The target is Hcp from Verrucomicrobiaceae, a protein that forms the tube of the type VI secretion system. The site on it combines a largely hydrophobic helix face with neighboring strands and loops, and has charged residues around its rim. The binder is a 69-residue minibinder that lays two helices against this surface. All structures and binding effects described here are inferred by computation, not observed in experiments.

Target sequence: MKAIPSLSRTLALTVPAVALSLTGAHAASDYLLEIEGIKGESTDDKHRDAIEIESFSWGATNDGIAKAITFSLGKRIDKSSPLLFLACAKGNHIPQAILTCRKSGGDGKPLDYYVITLSDILISSYQSGGGGGAGGATNTLPVDQISFNYHKIKFEYRRMLETGQLEDPVIAEYDFGTSSK

Starting binder sequence: QSYLAGMSPEEQREERERLRRQAAGLRALIRFAQREIAAGELSGEELSLTREALVLMQARYAEALRKLQ

Predicted complex (target, then binder):
């Protein structure tokens, strides 16, 4: 019955503890937002202190003139929330925000396959609330809903190969000339 | 004197719902900011900005409650 142990030591002491912790941690969020001077709670090695985002949407329309549709984000409340509220309330100019979208490669490690960079941002709205009130219907923590107006958008997309590697990026960018509506 | 007095009954209901949602969100942010400050792990500019945010959130919360009266 001992064996214990050498098997146990190998799994627990040299590799598994690190791998298990890291593997569990990287599943927390697929979207990471970075704004200089406003820290979130991400412990990701490549995006430490990024703001963890649960959902986002954006778009553009063209009916003769291209117009950006406001970039919207959903997140759980975290230490960035008071600062995002303040930046919205004061009308602070934010030079840049970077949203990184990740997915698992073949070995389970996250890869940055889609990166969106917004430039010359104003936080046009900030809302915090649960489903129908504070703490939502069951006292769940509030979620934040945030909208950005921005001047320029850039996206970089990398297709993931079956090998788990990323192709070279396809890059596009556009300057709307004014903050998005 | 009531902020709502110039509104129709339907407009008053809608505005009360909006104000209640706003107040609930501000209350949640206030509680969160107070816990972050009390935990003692904020320092420097983060602490200063969080305290500034808290003051503004408290002012807007009080105004929302006043409008609900």
């Amino acid at each position: 019955m001992k064996a214990i142990p050498s098997l146990s030591r190998t799994l627990a002491l040299t590799v598994p503890a690190v791998a298990l912790s890291l593997t569990g941690a990287h599943a927390a969020s697929d979207y990471l937002l970075e704004i200089e001077g406003i820290k979130g709670e991400s412990t990701d090695d490549k995006h430490r202190d990024a703001i963890e985002i649960e959902s986002f949407s954006w778009g553009a329309t063209n009916d003769g003139i291209a117009k950006a549709i406001t970039f919207s984000l959903g997140k759980r409340i975290d230490k960035s929330s008071p600062l995002l509220f303040l930046a919205c309330a004061k009308g602070n100019h934010i030079p840049q925000a970077i949203l990184t979208c990740r997915k698992s490669g073949g070995d389970g490690k996250p890869l940055d396959y889609y990166v969106i960079t917004l430039s010359d941002i104003l936080i046009s709205s900030y809302q915090s609330g649960g489903g129908g009130g504070a703490g939502g219907a069951t006292n769940t923590l509030p979620v934040d809903q945030i909208s950005f107006n921005y001047h320029k958008i850039k996206f970089e997309y990398r297709r993931m190969l079956e090998t788990g590697q990323l192709e070279d990026p396809v890059i596009a960018e556009y300057d709307f000339g004014t903050s998005s509506k | 004197q009531s902020y709502l007095a110039g509104m129709s009954p339907e407009e008053q209901r809608e505005e009360r719902e909006r104000l209640r949602r706003q107040a609930a969100g501000l209350r949640a942010l206030i509680r969160f900011a107070q816990r972050e400050i009390a935990a003692g792990e904020l320092s420097g500019e983060e602490l200063s900005l969080t305290r500034e945010a808290l003051v503004l959130m408290q002012a807007r919360y009080a105004e929302a409650l006043r409008k609900l009266q």

In the starting model, the binder's first helix sets Leu26, Ala28, Leu29 and Phe32 against a surface that includes target Ile77, Pro82, Phe85 and Pro142. Its second helix covers target Pro82, Phe85 and Leu86 and reaches Lys90. Each candidate is compared with the parent sequence, meaning the best design at that point.

The first candidate, M57F, changes a methionine on the binder's second helix that rests against target Phe85. It deserves a look because it is predicted to impair binding severely. No reliable bound arrangement emerges, so there are no new contacts to examine. A rigid ring may be unable to fit where the flexible methionine does. The starting design remains the parent sequence.

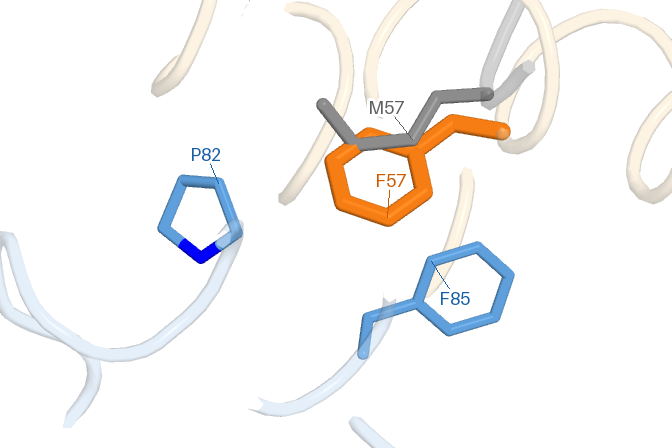
M57F is shown beside target Pro82 and Phe85, with the old side chain in gray, the new one in orange and target residues in blue. Only one of the repeated predictions is pictured each time, with dashes for its possible hydrogen bonds; the description keeps to bonds found in a majority of the models.

G25Y/T50V changes both binder helices. Gly25, on the first, only grazes target Ser128 and Gly129, while Thr50, on the second, brushes target Pro82 and Leu83. The model's verdict on the pair is improved binding. Binder Tyr25 lies against target Ile77 and the strand from Tyr126 to Ser128, and hydrogen-bonds to Tyr126 and Asp144. Binder Val50 makes only light contact with target Leu83. Elsewhere, binder Leu49 picks up target Leu83, and binder Leu29 gives up target Tyr126 and Ser128. The tyrosine plausibly fills space that glycine leaves empty, but neither change is tested alone, so the credit belongs to the pair. Both are carried forward.

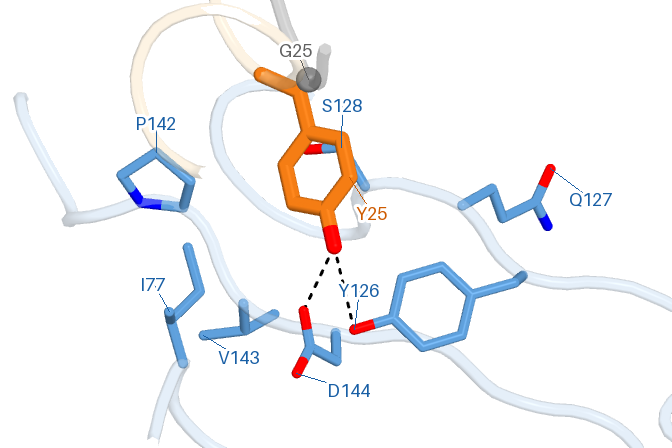
G25Y is shown with target Ile77, Tyr126 to Ser128, and Pro142 to Asp144.

E36W replaces a glutamate on the binder's first helix that only just reaches target Lys79. With this change, affinity is expected to increase. The tryptophan settles against target Lys79 and Pro82. A lysine offers a long hydrocarbon stem as well as a charge, and covering that stem and the proline ring is probably worth more than a glancing contact between opposite charges. Trp36 joins the parent sequence.

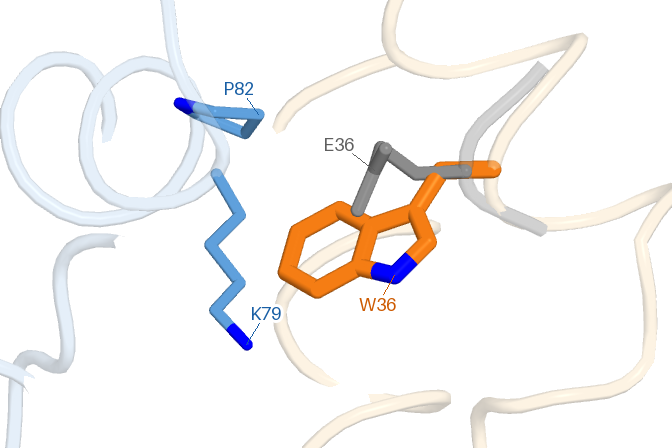
E36W is shown next to target Lys79 and Pro82.

L29R/A53R alters binder Leu29, which contacts target Ser81 and Phe85, and binder Ala53, which sits against target Pro82 and Leu86. The pair is notable for a large predicted loss of binding, and the model cannot place the binder with any certainty. Burying long, charged side chains against a nonpolar surface is the likely problem, although the share due to each is unknown. Neither change is kept.

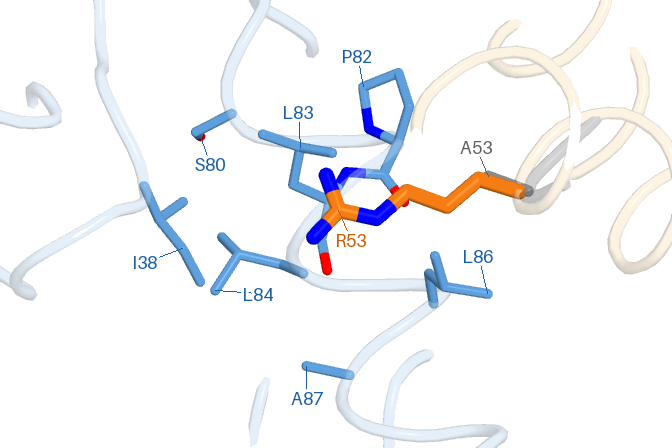
A53R is laid onto the parent's pose, among target residues including Pro82, Leu83, Leu86 and Ala87.

Y25I/M57I puts isoleucine at two binder positions. Tyr25 spans target Ile77 and Tyr126 to Ser128, with hydrogen bonds to Tyr126 and Asp144, while binder Met57 now touches target Pro82 and Phe85. The model reports greatly impaired binding and finds no dependable complex. Isoleucine has neither the tyrosine's ring and hydroxyl nor the methionine's unbranched reach, and either difference could be responsible. The parent sequence stands.

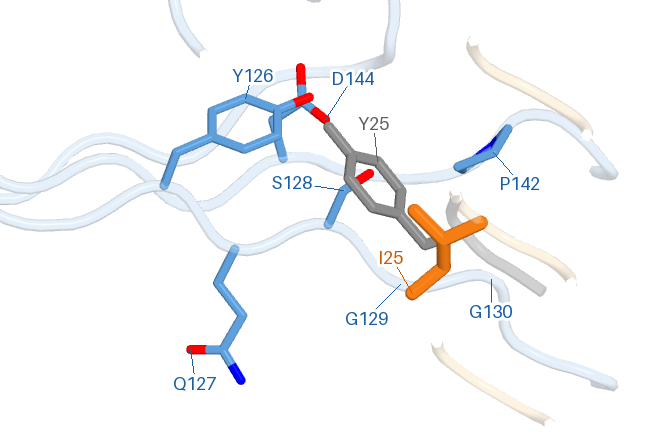
Y25I is shown with target Tyr126 to Gly130, Pro142 and Asp144.

L29V/E52D shortens two binder side chains: Leu29, which meets target Ser81 and Phe85, and Glu52, which lies on target Leu86 and forms a salt bridge with target Lys90. With these changes, predicted affinity falls sharply, and the binder's position is unresolved. Both replacements keep their chemical class, which suggests that length or shape matters at one position or both. Valine and aspartate also suit a helix less well than the residues they replace. The pair is set aside.

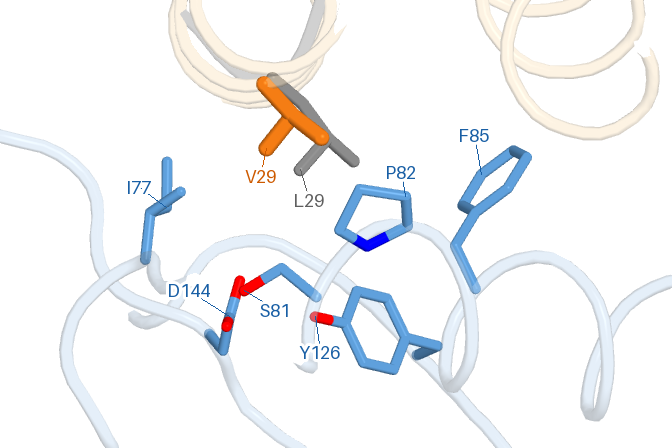
L29V is laid onto the parent's pose near target Ile77, Ser81, Pro82, Phe85, Tyr126 and Asp144.

M57F comes up again, now in a parent sequence carrying Tyr25, Trp36 and Val50, where the methionine touches target Pro82 as well as Phe85. The repeat is informative because computed binding is again far worse, with no credible placement on the target. The gains made elsewhere do not rescue phenylalanine, which points to a local problem of fit. The binder keeps Met57.

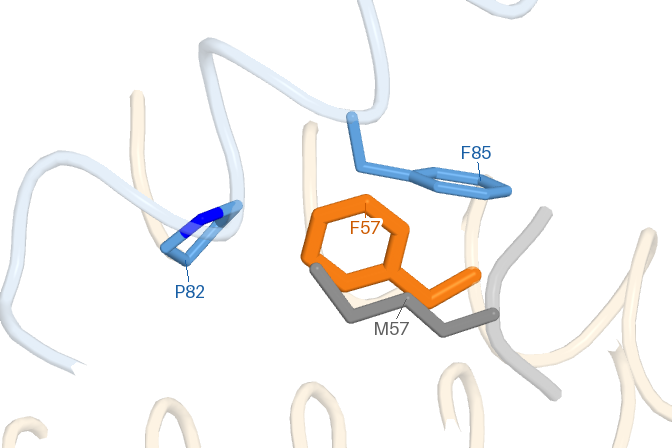
M57F is shown against target Pro82 and Phe85.

A53V enlarges the alanine on the binder's second helix that nestles against target Pro82 and Leu86. The model returns much weaker binding and no well-defined complex. Since this change comes alone and is still nonpolar, the likely explanation is crowding: the helix seems to approach the target too closely for anything much larger than a methyl group. Alanine stays.

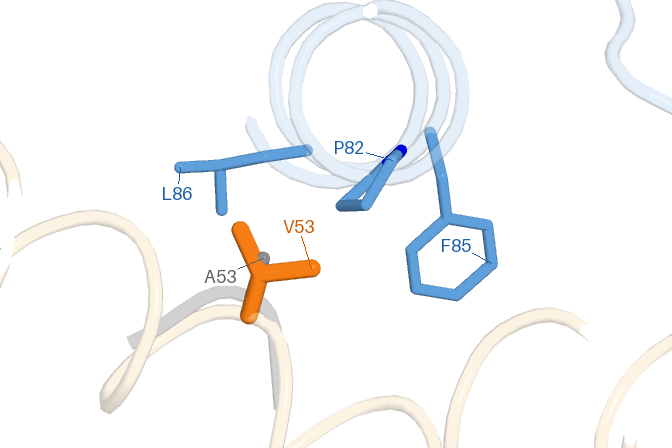
A53V is shown with target Pro82, Phe85 and Leu86.

A24V changes an alanine on the binder's first helix that has no consistent contact with the target. In this case, affinity is predicted to stay about where it is. The valine skims target Pro142, and binder Ala28 comes to rest against the same proline. The position seems too peripheral for a little extra hydrophobic surface to matter, and the change is not adopted.

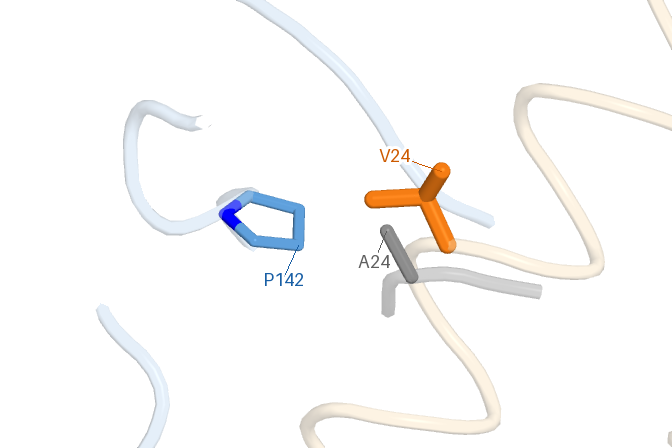
A24V is shown near target Pro142.

E52Q removes the charge from binder Glu52, which leans on target Leu86 and pairs with target Lys90. It merits attention because predicted binding weakens although the side chain's shape hardly changes. Glutamine keeps the contact with target Leu86 but loses the salt bridge, so the charge pair probably contributes in its own right. The parent sequence retains glutamate.

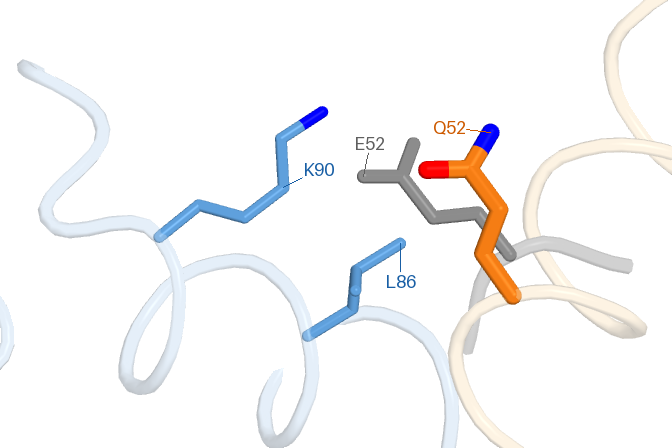
E52Q is shown with target Leu86 and Lys90.

A24Q/L49F combines a change at binder Ala24, which lacks a steady partner on the target, with one at binder Leu49, which lies against target Leu83 and Leu86. The computed result is a large loss of binding, without a trustworthy bound structure. Given that position 24 tolerates valine, a poor fit of the phenylalanine ring against the target's leucines is the likelier cause, but the glutamine cannot be excluded. Both changes are dropped.

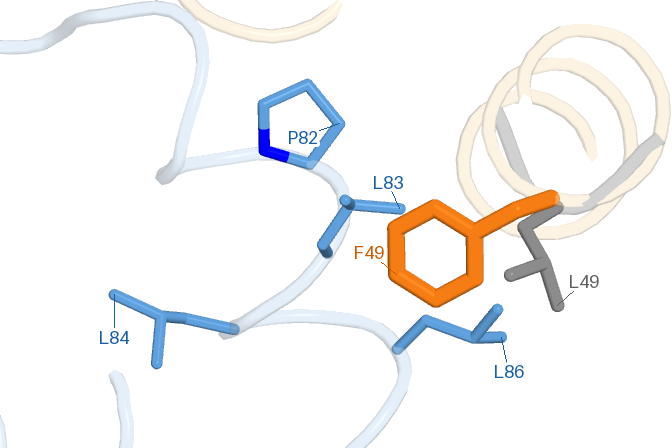
L49F is laid onto the parent's pose beside target Pro82, Leu83, Leu84 and Leu86.

W36Y exchanges one aromatic residue for another where binder Trp36 covers target Lys79 and Pro82. With tyrosine here, affinity is expected to rise. The new ring holds on to target Lys79 but leaves Pro82, which binder Val50 now contacts, and Glu41 in the binder's loop gains a salt bridge to target Lys79. The smaller ring may preserve the useful packing on the lysine while letting neighboring binder residues move in. Tyr36 is carried forward.

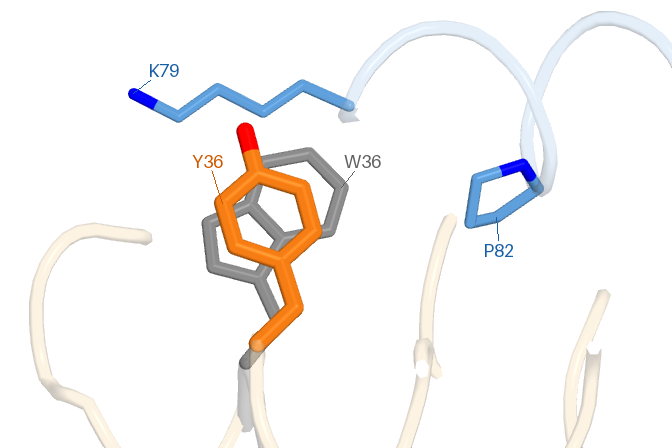
W36Y is shown alongside target Lys79 and Pro82.

A53V is tried in this updated parent sequence, where the alanine still faces target Pro82 and Leu86. The result is worth noting, as modelled binding once more drops steeply and no convincing complex forms. The adjustments around binder position 36 apparently open no room for a branched side chain here. The binder keeps Ala53.

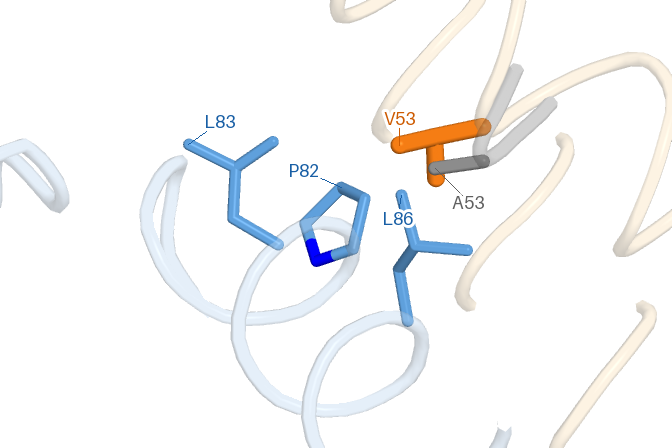
A53V is shown with target Pro82, Leu83 and Leu86.

E52W/R60W places tryptophans on the binder's second helix, replacing Glu52, the partner of target Leu86 and Lys90, and Arg60, which lies along target Phe85. The model predicts severely impaired binding and leaves the binder's placement uncertain. Tryptophan cannot make the salt bridge whose value E52Q suggests, and the bulky rings may also crowd the target helix. The effect of R60W alone is unknown. Neither change is retained.

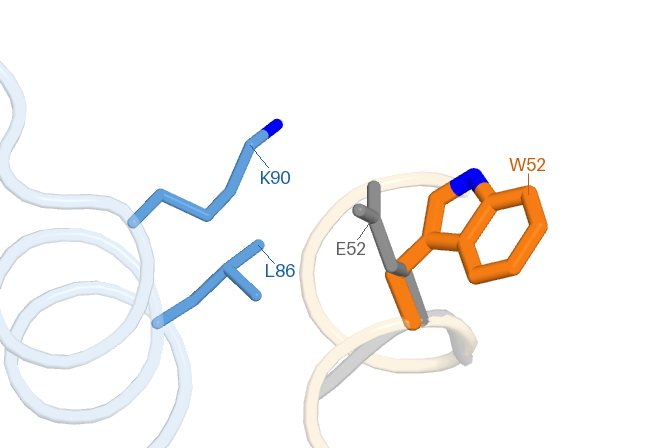
E52W is laid onto the parent's pose next to target Leu86 and Lys90.

F32I replaces a ring on the binder's first helix that spans target Ile77, Asp78, Lys79 and Pro82. With this change, computed affinity decreases greatly. Isoleucine still reaches target Ile77, Asp78 and Pro82, but not Lys79. Binder Glu41 also loses its salt bridge to that lysine, and binder Leu49 and Val50 come away from target Leu83 and Pro82, respectively. In exchange, binder Tyr25 gains a hydrogen bond to target Tyr126, and binder Leu29 and Ala33 meet target Ser81 and Pro82, respectively. These scattered shifts suggest that the flat phenylalanine ring helps set how the whole binder sits. Phe32 is kept.

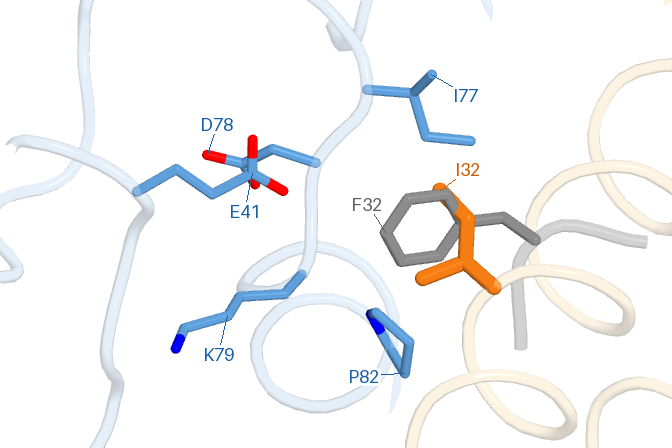
F32I is shown with target Glu41, Ile77, Asp78, Lys79 and Pro82.

The best design overall is the one produced by W36Y. It differs from the start by G25Y/E36Y/T50V and is predicted to bind far better, with a confidently modelled interface.

Final binder sequence: QSYLAGMSPEEQREERERLRRQAAYLRALIRFAQRYIAAGELSGEELSLVREALVLMQARYAEALRKLQ

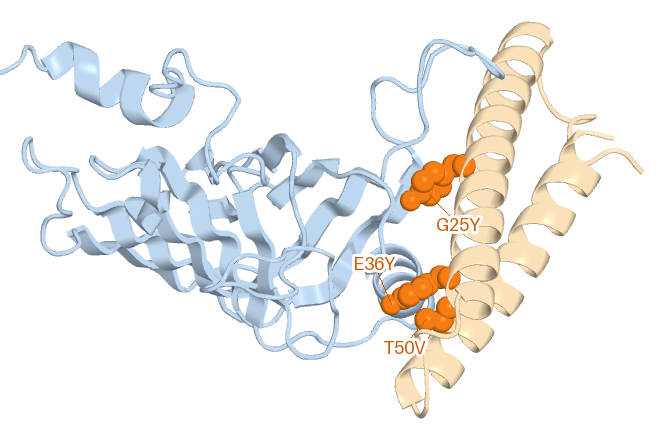
The whole final complex is shown with the target in pale blue, the binder in pale orange and the side chains that differ from the start as orange spheres.

Against this target, the predictions favor a closely fitted, mostly nonpolar surface over the helix bearing Pro82, Leu83, Phe85 and Leu86. The binder supplies it with leucines at 26, 29, 49 and 56, valine at 50, a small alanine at 53 and a flexible methionine at 57, while its Arg60 also lies against target Phe85. Of these, Ala53 and Met57 have the most direct support from single changes.

Beside that core, the predictions favor aromatic residues along the binder's first helix. Tyr25, introduced together with Val50, covers the target strand and hydrogen-bonds to target Asp144. Binder Phe32 lies across the target's Ile77 to Lys79 loop, and at binder position 36 tyrosine is preferred to tryptophan, and tryptophan to glutamate. At the rim, binder Glu41, Glu46 and Glu52 pair with target Lys79, Lys39 and Lys90, respectively, though only the last pairing is tested directly.

The predictions argue against enlarging binder Ala53, putting phenylalanine at 57, trading the ring at 32 for isoleucine, or neutralizing Glu52. Less directly, because the evidence comes from paired changes, they also disfavor burying arginine in the core, shortening side chains that already reach the target, and adding bulky rings to the contact face of the second helix.